Researcher: A tyrosine on a target helix stands out in this lysine-rich site, with several binder side chains gathered around it. The target is a phage protein from Bacteroidota.

Target sequence: MPQILTQKEVTDLLGSKVGRRRKAIFFGKEIESLKKGEGLLITHKEWKDTTKLKTKPSTYYYNKYNKDSKNKILSIASVVDDYLLTKMV

Starting minibinder: SNLSEGDLQFIRIAFNDFADDYPGASPEILARIRALLPRIHRRLSRKYGINDDADDEAEMEFMDSFQERMERLLRIIQAGGDPGAEADADDQ

Modelled complex:
Amino acid sequence: MPQILTQKEVTDLLGSKVGRRRKAIFFGKEIESLKKGEGLLITHKEWKDTTKLKTKPSTYYYNKYNKDSKNKILSIASVVDDYLLTKMV
Amino acid sequence: SNLSEGDLQFIRIAFNDFADDYPGASPEILARIRALLPRIHRRLSRKYGINDDADDEAEMEFMDSFQERMERLLRIIQAGGDPGAEADADDQ
């Protein structure tokens, strides 16, 4: 039998459909909140502890943002004990 | 079978990240590793399905495996082994 759902039930069901195949980009919410020219400073330890990757941010974010774009979206620099992610667009 | 411009740029970035961690490695050794990376990229892309609609987990495993292969090549070259044989290896 078909079910009629309330607006809240529809919203809850759609929110629970977060796919197991799709993972959020690391620090994606913070990066999305940046304005052009603003930066996100992440320590090497924060990067390693959060991502568990051997891969460094330059390689990771190239693959996630810059590989398929004509314009550089994110610029990454190593600065002493940190990575500085700068929003370019 | 050829690598795209995007694939070649990935290799450059990943190699530079790797080389920054090994400032004592000779330019000759690094050049030997660099020369094998297109072959390694093609093999890992096939293994993890990167040229297909791969999920995010496969992409992360690909990136870390690429890093691990460069590190292993360095160890093999320093030990006098055959880096070409390692570039073709699909074990581990």

Modeller: That is the target's Tyr62, which meets the binder's first helix. The binder's third helix lies along the target loop carrying Lys54 and Thr55. Every structure and binding outcome here is computed, not measured.

Researcher: What happens with Ile13Leu and Asp64Gly in the binder?

Modeller: Ile13 rests against target Ser58, Thr59 and Tyr62, while Asp64 hydrogen-bonds to the loop at Lys54 and Thr55. The mutant is predicted to bind much more weakly, with no reliable pose. Glycine removes the side chain's hydrogen bonds, though either substitution could be responsible.

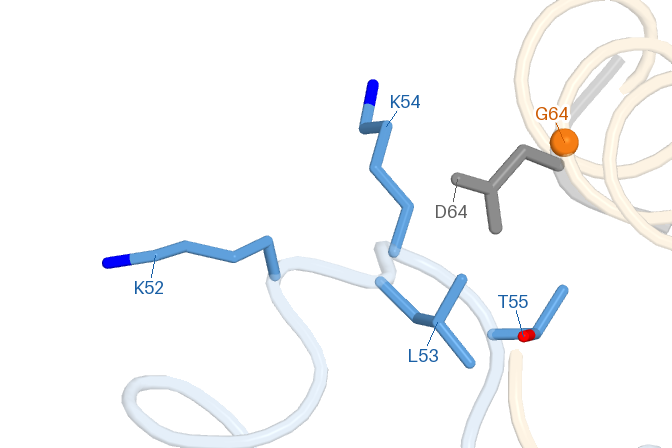
Asp64Gly beside target Leu53, Lys54 and Thr55, with the old side chain gray, the new one orange and target residues blue. Throughout, dashed lines are the polar contacts of just the one model drawn; the text goes by what most predictions agree on, which may be fewer bonds.

Researcher: And Asp17Tyr?

Modeller: Asp17 hydrogen-bonds to target Thr59 and, through its backbone, Lys56. The calculation strongly disfavors tyrosine and finds no convincing arrangement. The ring is probably too bulky for this polar spot.

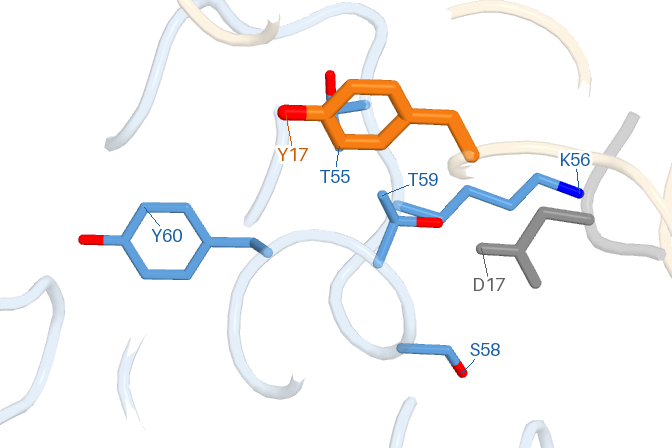
Asp17Tyr laid onto the earlier pose, near target Lys56 and Thr59.

Researcher: Glu59Ile with Asp64Asn?

Modeller: Glu59 forms a salt bridge with target Lys64, and Asp64 holds the loop. The pair is predicted to be very damaging, leaving the pose uncertain. Losing negative charges opposite so many lysines may be why.

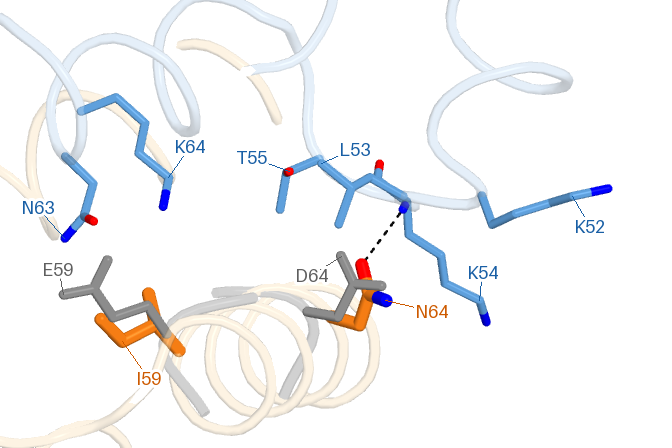
Asp64Asn and Glu59Ile near target Lys54, Thr55 and Lys64.

Researcher: What about Asp21Trp?

Modeller: Asp21 pairs with target Lys56. With tryptophan, the design is predicted to bind far more weakly and has no trustworthy placement. A large neutral ring presumably cannot replace that salt bridge.

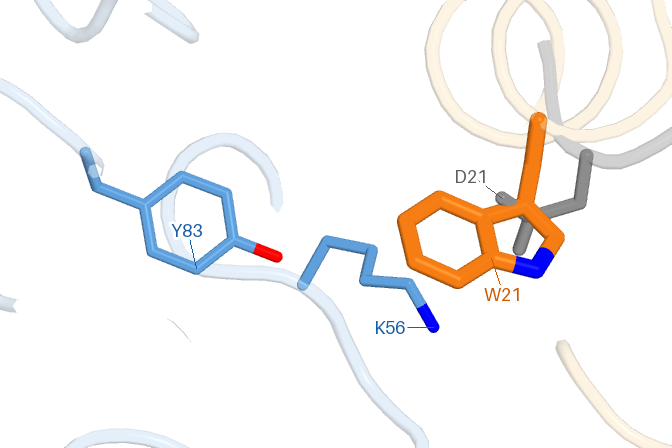
Asp21Trp with target Lys56 and Tyr83.

Researcher: Ile13Ala together with Gln67Asn?

Modeller: Ile13 covers target Ser58, Thr59 and Tyr62, and Gln67 leans on Lys54. This mutant is heavily disfavored by the calculation, and no dependable complex emerges. Both side chains shorten, so either may fall short of its partners.

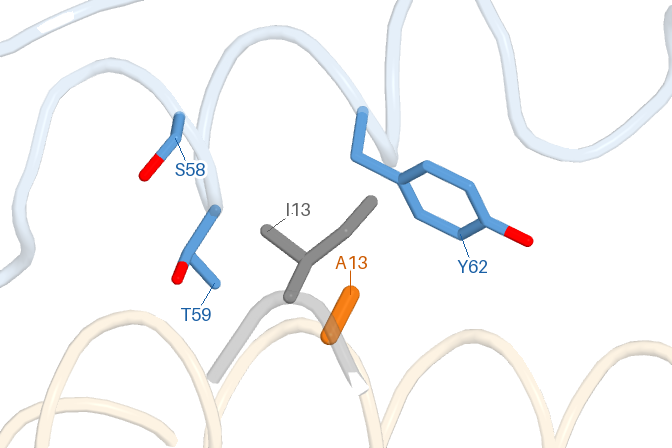
Ile13Ala facing target Ser58, Thr59 and Tyr62.

Researcher: How does Asp64Glu fare?

Modeller: Asp64 touches target Leu53 and hydrogen-bonds to the Lys54 and Thr55 backbone and the Thr55 side chain. The mutant is predicted to bind more tightly and becomes the running best. Glutamate keeps most of those interactions, though binder Glu68 loses its salt bridge to Lys54. The contacts don't explain the gain, but a longer reach may suit the loop.

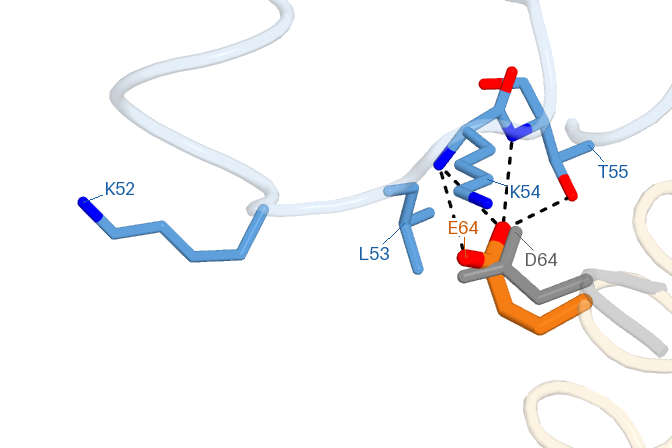
Asp64Glu beside target Leu53, Lys54 and Thr55.

Researcher: On that design, Glu59Tyr and Met60Ile?

Modeller: Glu59 pairs with target Lys64, and Met60 touches Phe26 and Leu53. The calculation favors the combination, making it the running best. Tyr59 hydrogen-bonds to the target's Thr59 backbone and lies against its Tyr60 and Asn63, while Ile60 also meets Tyr60. Packing on the target helix plausibly outweighs the lost salt bridge.

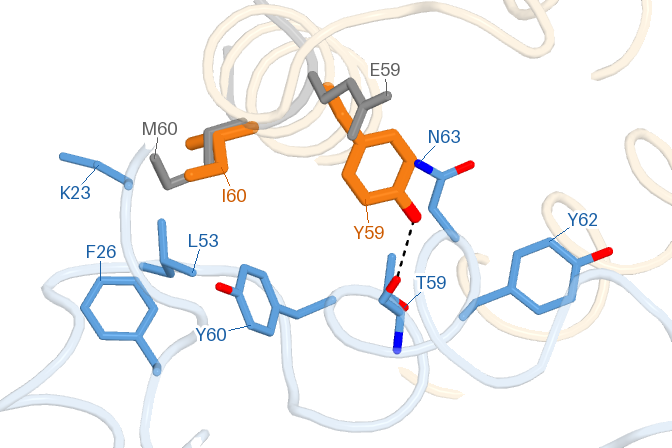
Glu59Tyr and Met60Ile near target Phe26, Thr59, Tyr60 and Asn63.

Researcher: Then Tyr59Gln with Arg75Lys?

Modeller: Tyr59 sits against the target helix, whereas Arg75 has no lasting contact. This mutant is predicted to bind more weakly. Gln59 only grazes target Asn63 and Lys64, and Lys75 stays clear, so losing the ring is the likelier cause.

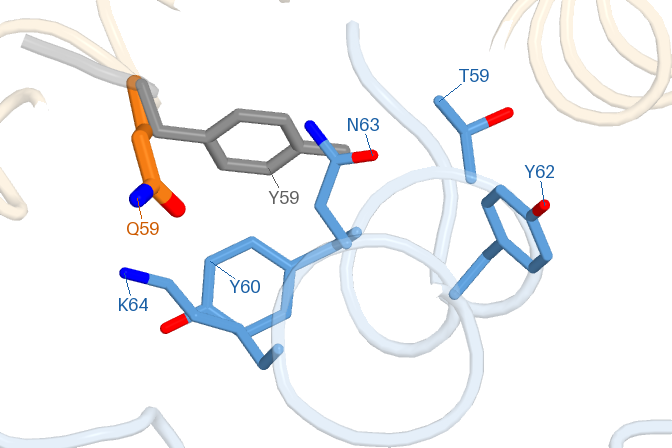
Tyr59Gln near target Tyr60, Asn63 and Lys64.

Researcher: Ala14Pro and Met63Phe?

Modeller: Ala14 brushes target Thr59, and Met63 nestles among Leu53, Thr55, Thr59 and Tyr60. Together they are predicted to be severely damaging. Of those partners, Phe63 keeps only Thr59, which Pro14 still just brushes. The rigid ring may fit poorly, and proline may distort the first helix.

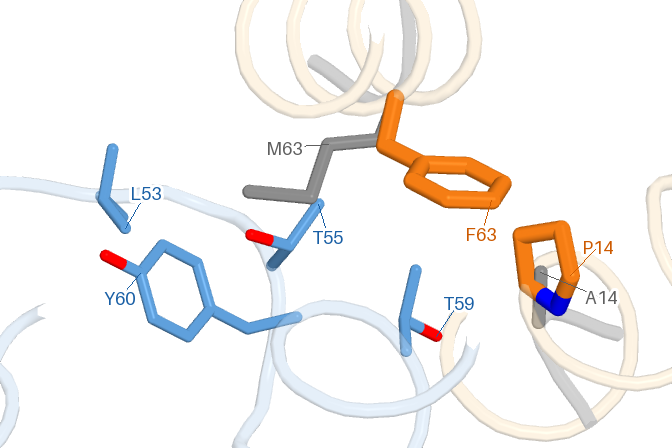
Met63Phe and Ala14Pro near target Leu53, Thr55, Thr59 and Tyr60.

Researcher: Glu64Asn with Glu71Trp?

Modeller: Glu64 hydrogen-bonds to the target loop, and Glu71 forms a salt bridge with its Lys54. The mutant is predicted to bind much more weakly, without a credible pose. Removing either acid near that lysine could account for it.

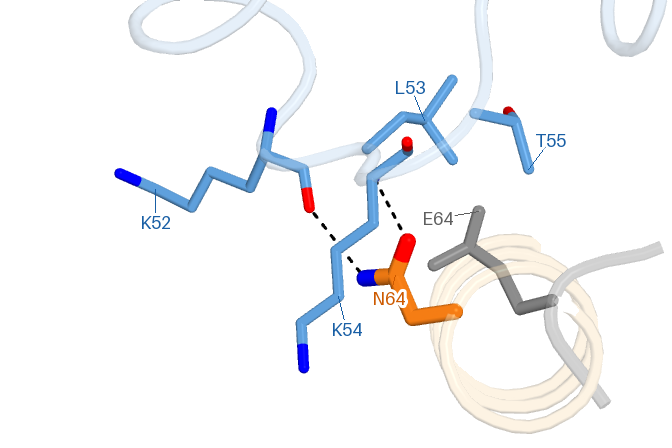
Glu64Asn beside target Leu53, Lys54 and Thr55.

Researcher: What does Met63His do alone?

Modeller: Met63 fills the space between the target's loop and helix. Histidine is strongly disfavored by the calculation. It hydrogen-bonds to target Asn63 and touches Tyr60, but abandons Leu53, Thr55 and Thr59. A flexible, nonpolar chain seems to fit better.

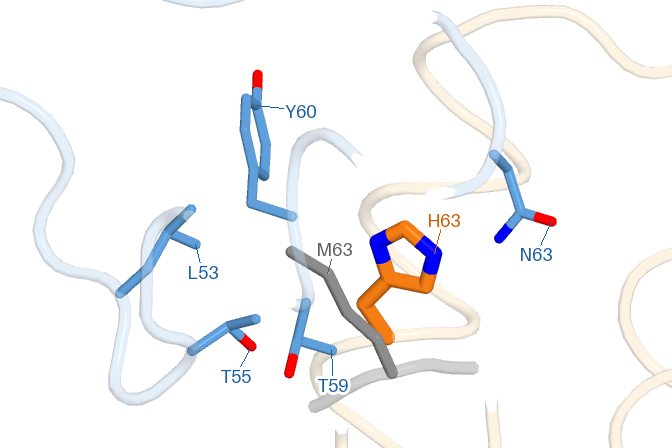
Met63His among target Leu53, Thr55, Thr59, Tyr60 and Asn63.

Researcher: And Glu64Gln?

Modeller: Glu64 bonds to both target Lys54 and Thr55. Glutamine is predicted to be highly damaging. It keeps the Leu53 contact and the Lys54 backbone bond but loses Thr55. Since the length is similar, this points to the carboxylate, a charged and stronger hydrogen-bond acceptor.

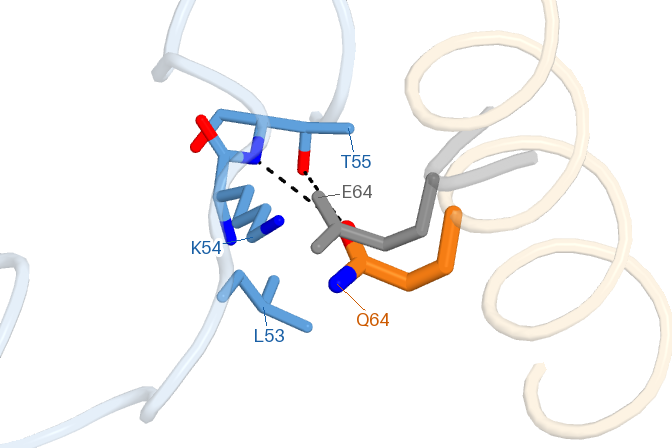
Glu64Gln beside target Leu53, Lys54 and Thr55.

Researcher: Glu5Asp with Glu64Asp?

Modeller: Glu5 makes no persistent contact, while Glu64 grips the target loop. The resulting mutant is predicted to bind far more weakly. Asp5 remains uninvolved, and Asp64 retains only the bond to the target's Lys54 backbone. In this design, length apparently matters alongside charge.

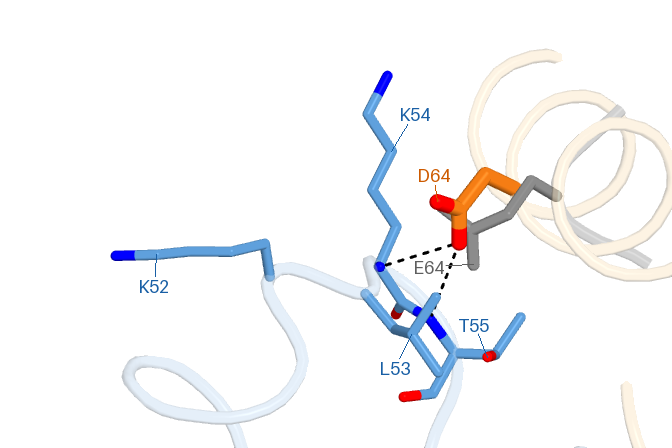
Glu64Asp near target Leu53, Lys54 and Thr55.

Researcher: Asp21Ile and Asp52Glu?

Modeller: Asp21 has its salt bridge to target Lys56, and Asp52, in a binder loop, skims target Lys67. The calculation sharply disfavors the pair. Ile21 hardly reaches Lys54 or Lys56, and Glu52 has no stable partner. Binder Asp20 takes over the salt bridge, but Asp17 loses its backbone bond to Lys56, so the compensation looks incomplete.

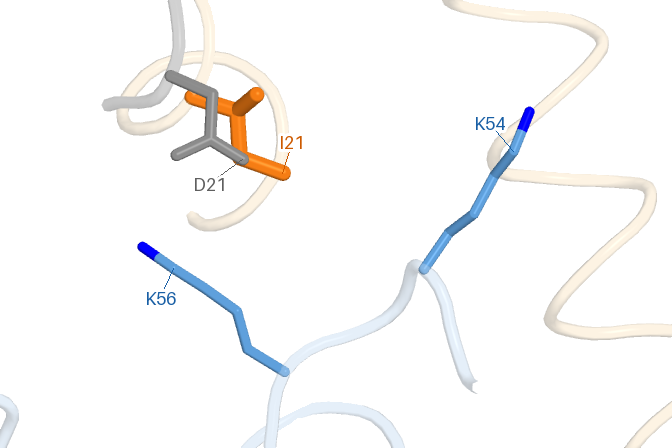
Asp21Ile near target Lys54 and Lys56.

Researcher: Phe10Ser with Tyr59Arg?

Modeller: Phe10 presses on target Thr59 and Tyr62, and Tyr59 on Tyr60 and Asn63. Replacing both is predicted to be very damaging. Ser10 keeps only Tyr62, and Arg59 finds no regular contact. Lost aromatic packing at either position is a likely cause, and arginine adds positive charge near lysines.

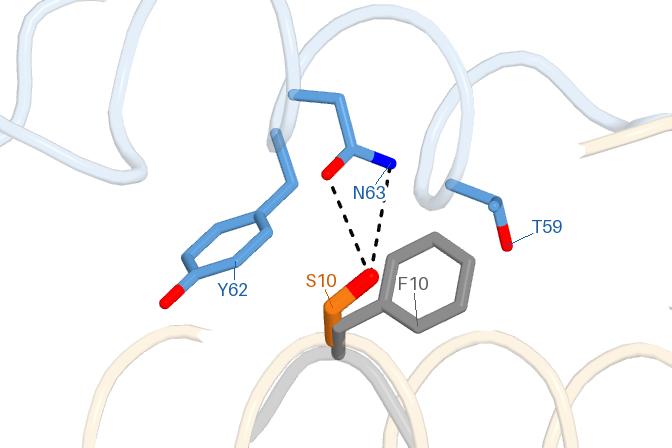
Phe10Ser near target Thr59, Tyr62 and Asn63.

Researcher: Gly6Asn with Gln67Trp?

Modeller: The Gly6 backbone hydrogen-bonds to target Tyr62, and Gln67 touches Lys54 and Thr55. The mutant is predicted to bind more tightly and is now the running best. Asn6 hydrogen-bonds to Tyr62 and contacts target Lys67, while Trp67 lies against Lys54 and Lys56. An aromatic face suits lysine's long chain, though either substitution may supply the gain.

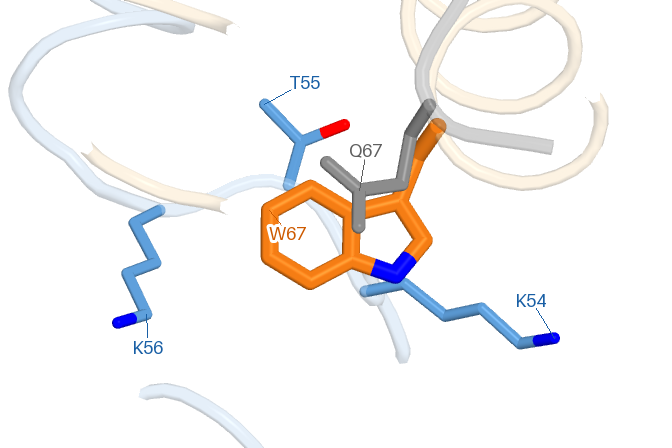
Gln67Trp beside target Lys54, Thr55 and Lys56.

Researcher: Asp17Asn with Glu64Ile?

Modeller: Asp17 bonds to target Lys56 and Thr59, and Glu64 to Lys54 and Thr55. This pairing is strongly disfavored by the calculation and yields no reliable pose. Both charges disappear and isoleucine's side chain cannot hydrogen-bond, so the effect of Asn17 itself is unclear.

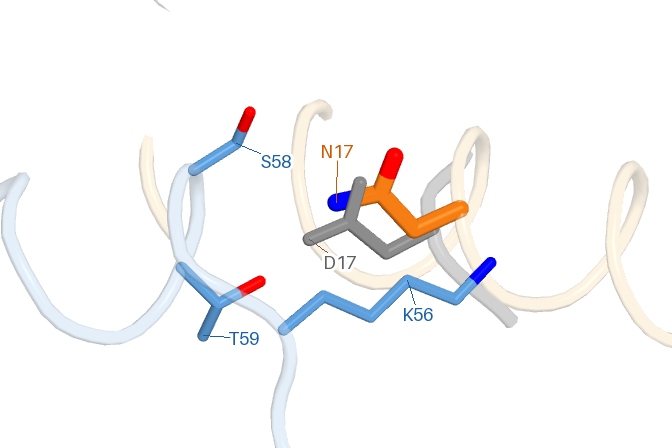
Asp17Asn laid onto the earlier pose, near target Lys56, Ser58 and Thr59.

Researcher: Which design is best overall?

Modeller: The one carrying Gly6Asn, Glu59Tyr, Met60Ile, Asp64Glu and Gln67Trp. It has a confidently modelled interface and is predicted to bind much more tightly than the start.

Final sequence: SNLSENDLQFIRIAFNDFADDYPGASPEILARIRALLPRIHRRLSRKYGINDDADDEAYIEFMESFWERMERLLRIIQAGGDPGAEADADDQ

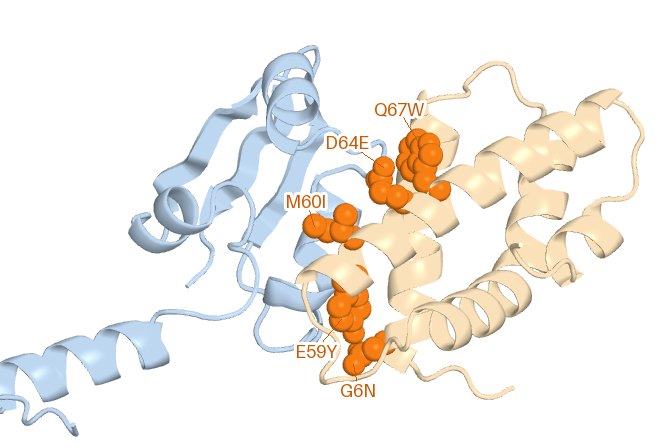
The final complex, with the target pale blue, the binder pale orange and side chains differing from the start as orange spheres.

Researcher: So what does this target want from a binder?

Modeller: The predictions favor acids facing its lysine-rich loop: glutamate at binder position 64 for Lys54 and Thr55, and aspartates at 17 and 21 near Lys56. Against its helix they favor flexible, nonpolar Met63 and, on evidence from paired substitutions, Phe10, Ile13, Tyr59 and Ile60. Asn6 and Trp67 are favored together at the edges. They argue against neutralizing or shortening Glu64, putting bulky rings at 17, 21 or 63, shrinking the packing side chains, and probably placing proline in the first helix.